# Changing a nanobody at the surface of an NYN domain-containing protein

The target was an NYN domain-containing protein from Actinomycetota.

Target sequence: MASVLVDGENVRRSLWPNIGRDELEQRAGAWGRDRGHDVVVVWEGAETADDVIARRVTELPPPLWVVTSDRELRERVADGVERIVGGGSFARELP

Starting nanobody, numbered sequentially along the chain: EVQLVESGGGLVEAGGSLRLSCVASGLTNTIDLMAWFRQVPGQEREFVSHIWWVFGGTYYADSVKGRFTISRDNAKNAMYLQMNELKPDDTAVYYCAAKEDASDPDTDEGEYDFWGQGTQVTVSS

Every structure and effect described here was a computed prediction, unconfirmed by experiment.

## Trial 1: D101R and P105I

The predicted effect of D101R and P105I on binding was negative. In the binder's CDR3 loop, D101 had rested against target S69 and hydrogen-bonded to it, while P105 grazed target R92. With a longer, oppositely charged residue at 101 and the rigid proline gone, the binder could not be placed reliably. Neither change could be blamed alone, and the starting nanobody remained the parent sequence.

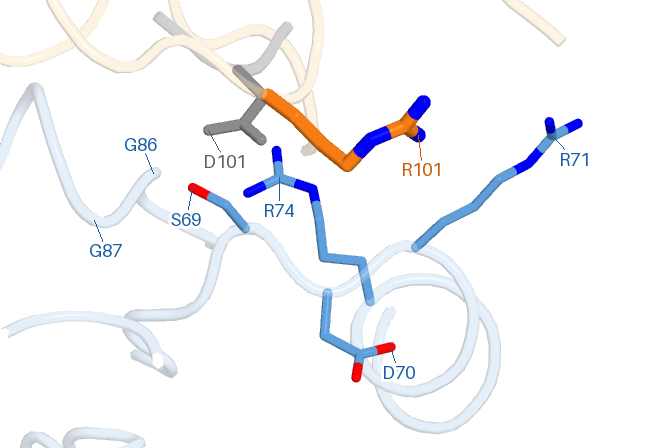
D101R near target S69, R71 and R74, with the old side chain in gray, the new one in orange and target residues in blue. Here and below, any dashes link polar atoms that lie close in one sampled model; a bond that most other predictions lack is treated as absent in the text.

## Trial 2: D106Y

Relative to the parent sequence, D106Y made the predicted interaction with the target stronger. Neither aspartate nor tyrosine at this CDR3 position touched the target consistently, so the contacts did not explain the gain. Trading a charge for an aromatic ring may have influenced the loop's shape. D106Y was carried forward.

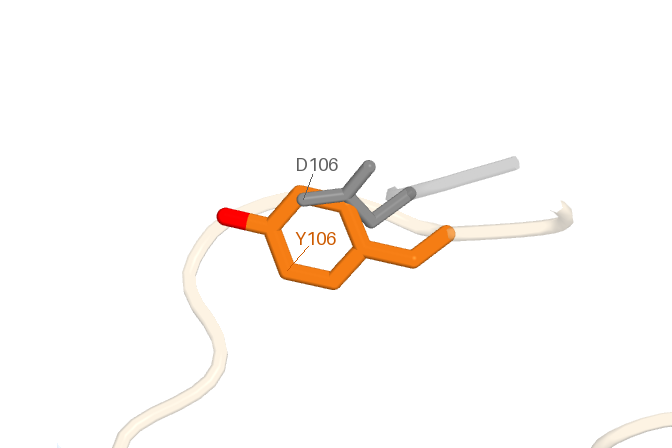
D106Y in the binder, with no target residue near enough to show.

## Trial 3: T28K

Against the parent sequence, T28K lost on predicted binding. In CDR1, the backbone of T28 had hydrogen-bonded to target R83, which lysine only brushed. Placing one positive side chain near another may have been unfavorable. New contacts elsewhere, including a salt bridge from binder D101 to target R74, did not compensate, and the change was dropped.

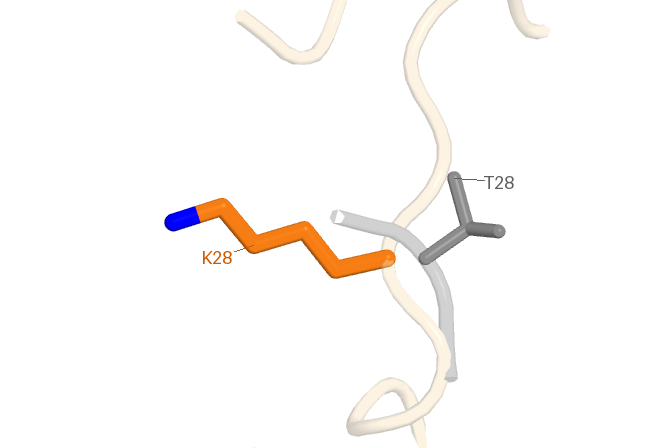
T28K in the binder, with no target residue close enough to draw.

## Trial 4: G57S

According to the prediction, G57S made the binder better at holding the target. Glycine at this CDR2 position had made no lasting contact, whereas serine hydrogen-bonded to E93 on a target helix, as did binder W52. A hydroxyl and an indole NH are both good donors for a carboxylate, which may explain the gain.

CDR1 also adjusted. N29 exchanged its bonds to the backbone of target A78 and V81 for one to E82, and T30 lost its bond to target R74. G57S joined the parent sequence.

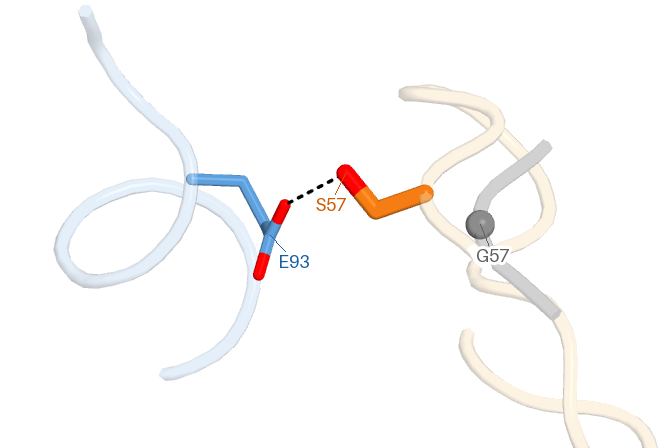
G57S beside target E93.

## Trial 5: V54L and F55G

Together, V54L and F55G were predicted to strengthen binding. In CDR2, V54 had leaned on target W65, while F55 covered target W31, F90 and E93. Afterward L54 took over that largely aromatic patch, and G55 just skimmed E93. In CDR1, T28 bonded to target R83 and N29 regained its bonds to A78 and V81, although W52 in CDR2 lost its bond to E93.

Leucine may have filled the patch in a way that let CDR1 settle, but the separate contributions of the changes were unknown. Both were kept.

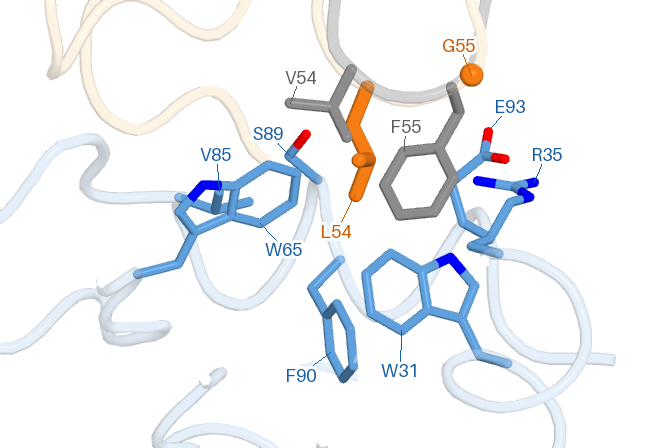
V54L and F55G among target W31, W65, F90 and E93.

## Trial 6: N29D

N29D in the binder greatly weakened predicted binding to the target. The side chain of N29 had hydrogen-bonded to the backbone of target A78 and V81, while its own backbone paired with I84. The variant had no dependable bound position. An amide can donate hydrogen bonds to backbone carbonyls and a charged aspartate cannot, which offered a plausible reason. The parent sequence kept N29.

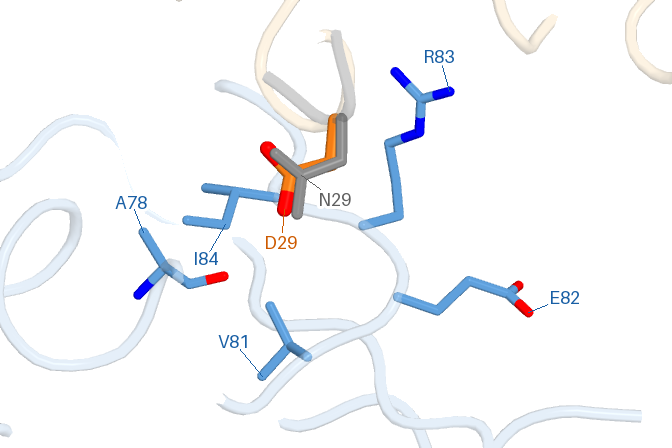
N29D laid onto the parent sequence's pose, near target A78, V81 and I84.

## Trial 7: L54F

The computed effect of L54F on binding was strongly negative. Phenylalanine kept leucine's contacts with target W31, F90 and E93 and added W65 and V85. However, binder W53 came away from target W65, and the backbone hydrogen bonds from binder T28 to target R83 and binder A102 to target S89 disappeared. The larger ring may have gained local contact at the expense of how all three loops sat. Leucine stayed.

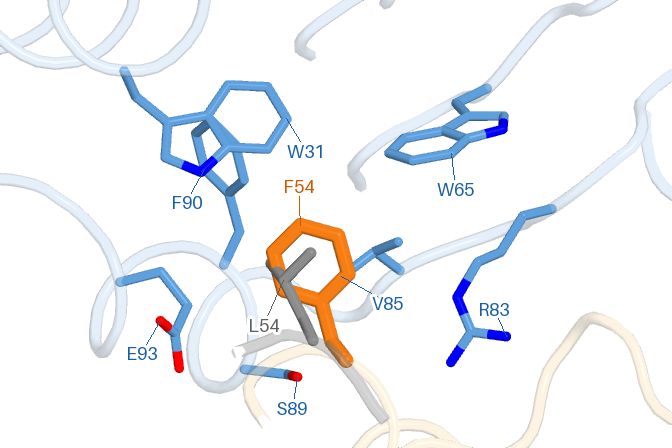
L54F among target W31, W65, V85, F90 and E93.

## Trial 8: A102N

Compared with the parent sequence, A102N made the modelled interaction weaker. In CDR3, A102 had formed a backbone-to-backbone hydrogen bond with target S89. Asparagine lost it and only grazed target S69, while binder D101 stopped packing against that serine. The larger side chain possibly displaced the loop. Binder D32 gained a salt bridge to target R74, but the change was not kept.

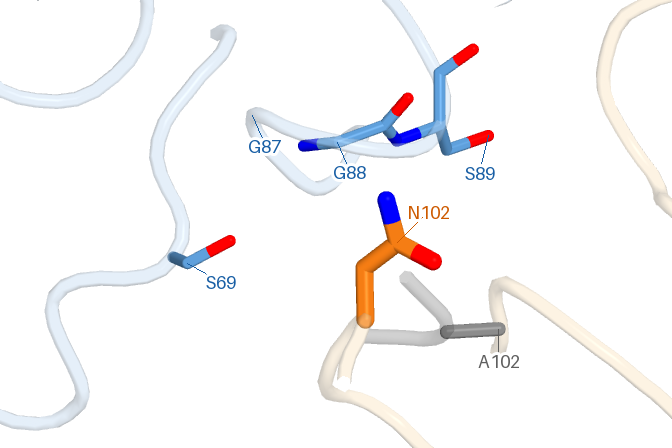
A102N near target S69, G87, G88 and S89.

## Trial 9: D101T

D101T roughly tied with the parent sequence on predicted binding. Aspartate's contacts had centered on S69 in a target loop. Threonine reached S69 through its backbone, hydrogen-bonded to target R74 and nestled against R74, I84 and G86. Binder E100 also gained a salt bridge to R74, but CDR1 lost hydrogen bonds to target A78 and R74. The gains and losses may have cancelled, and D101 stayed.

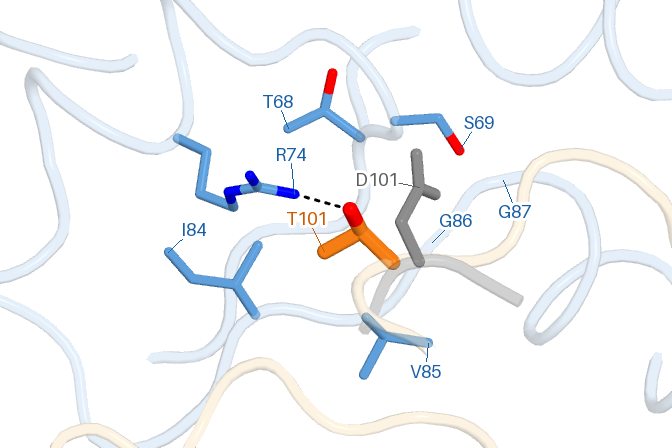
D101T among target S69, R74, I84 and G86.

## Trial 10: G55N and D101Y

According to the prediction, G55N with D101Y made the binder much worse at holding the target. Previously G55 had lightly touched target E93 and D101 had bonded to target S69. With both side chains enlarged, no trustworthy arrangement of the complex emerged. Crowding at either site was possible, but there were no reliable contacts to show it. Both changes were discarded.

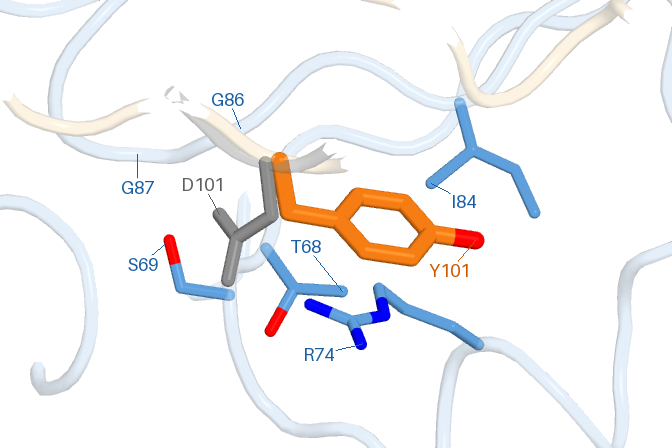
D101Y near target S69, R74, I84 and G86.

## Trial 11: T30I and D101H

The combination of T30I and D101H was predicted to weaken binding sharply. In CDR1, isoleucine preserved threonine's contact with target I84 but lost the backbone hydrogen bond to target R74. Where D101 had engaged S69, histidine bonded to both the S69 backbone and R74, and also lay against target R71. These richer contacts did not account for so large a loss or reveal which change caused it. Neither was retained.

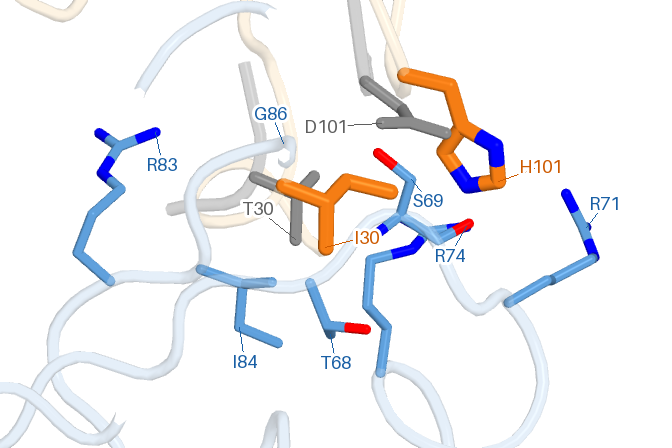
T30I and D101H near target S69, R71, R74 and I84.

## Trial 12: N29Q and S57A

N29Q and S57A in the binder left predicted binding about as it was. Glutamine reproduced asparagine's bonds to target A78, V81 and I84 and added one from its backbone to R83, supporting the idea that an amide suited this site. Binder S57 had by now only a faint contact with target E93, and alanine had no steady one, so perhaps little was left to lose. Offsetting effects were also possible. The parent sequence was unchanged.

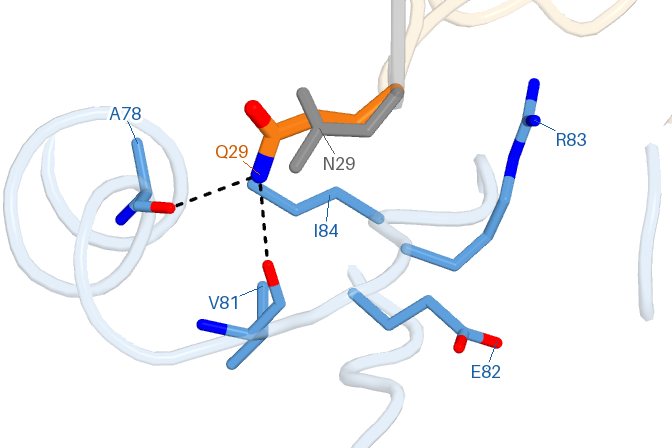
N29Q beside target A78, V81, R83 and I84.

## Trial 13: A102G

A102G had a negative effect on predicted binding. Glycine kept alanine's backbone hydrogen bond to target S89, so the contacts offered no explanation. Removing the methyl group may have made CDR3 more flexible and costlier to hold in place. Alanine, smaller than asparagine but stiffer than glycine, was retained.

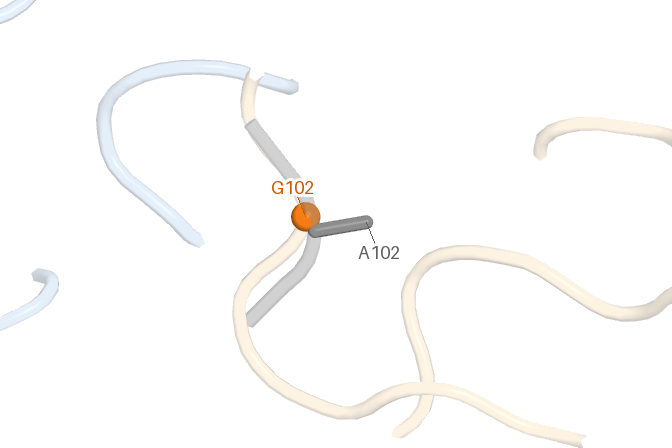
A102G in the binder, with no target residue within drawing distance.

## Trial 14: I31W

Relative to the parent sequence, I31W made the modelled interaction neither clearly stronger nor weaker. This CDR1 residue bonded to target R83 through its backbone both before and after, which probably explained why a much larger side chain was tolerated. The ring found no new partner, and binder T28 lost its own bond to R83. The change was not adopted.

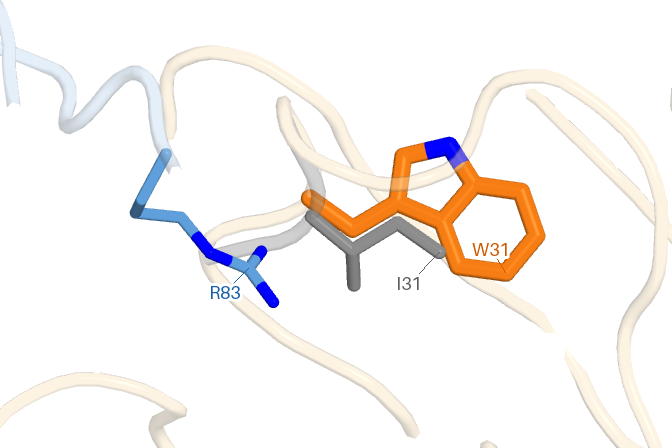
Binder I31W beside target R83.

## Trial 15: D101N

Against the parent sequence, D101N came out behind on predicted binding. Asparagine kept aspartate's hydrogen bond and packing with target S69, and added a bond to that residue's backbone and contact with target R74. The contacts therefore did not explain the decline. Losing a negative charge near R74 could have been only part of the answer, since neutral threonine had tied. D101 remained.

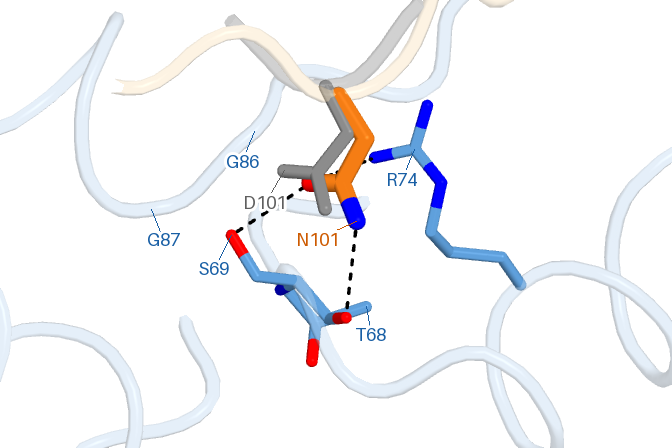
D101N near target T68, S69 and R74.

## Trial 16: L54I and P105Y

In the prediction, L54I with P105Y made the binder worse at holding the target. Isoleucine kept leucine's contacts with target W31 and E93 but traded F90 for V85 and S89. In CDR3, tyrosine hydrogen-bonded to target R92, which proline had only skimmed, and binder S103 met target G88. Isoleucine branches closer to the backbone and may have fitted the aromatic patch less well, though the changes were not tested separately. Both were dropped.

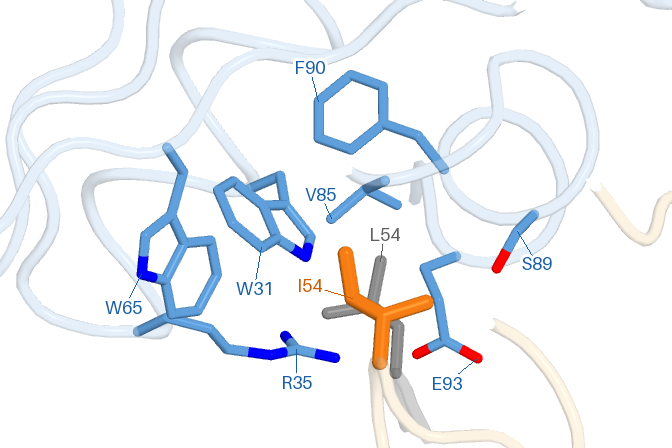
L54I among target W31, V85, S89, F90 and E93.

## The resulting design

The best design came from trial 5 and carried V54L, F55G, G57S and D106Y. It was predicted to bind far better than the starting nanobody, with a confidently modelled interface.

Final sequence: EVQLVESGGGLVEAGGSLRLSCVASGLTNTIDLMAWFRQVPGQEREFVSHIWWLGGSTYYADSVKGRFTISRDNAKNAMYLQMNELKPDDTAVYYCAAKEDASDPYTDEGEYDFWGQGTQVTVSS

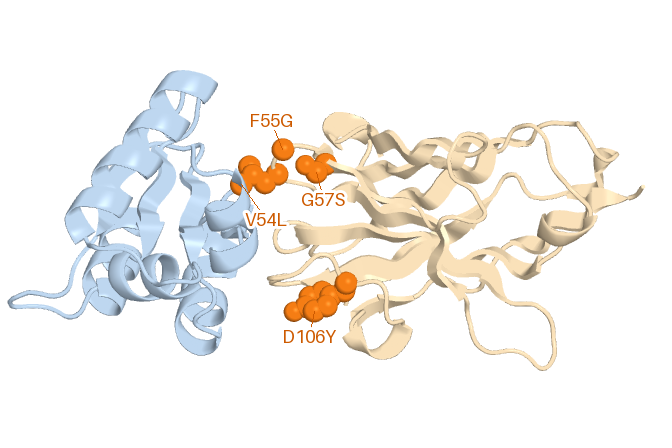
The whole final complex, with the target in pale blue, the binder in pale orange and the side chains that differ from the start as orange spheres.

## What this target wants from a binder

The predictions favored a CDR1 held largely by hydrogen bonds involving backbone atoms, with binder residues 28 to 32 meeting target R74, A78, V81, R83, I84 and G86. Position 29 appeared to need an amide, either asparagine or possibly glutamine, while binder position 31 tolerated bulk. Aspartate at 29 and lysine at 28 were disfavored.

In CDR2, they favored leucine at 54, paired with glycine at 55, against target W31, F90 and E93. Alongside, binder W52 covered target S89 and R92, and binder W53 covered target W65 and R83. Phenylalanine at 54 was a residue to avoid. Serine at 57 helped when introduced, although its contact with E93 later faded.

In CDR3, the predictions preferred aspartate or threonine at 101 beside target S69, alanine at 102 for the backbone bond to target S89, and tyrosine over aspartate at 106 despite no steady contact. Asparagine at 101 fared worse, as did every design with a large residue there, though each of those carried a second change. Across the interface, added contacts alone were a poor guide to predicted binding.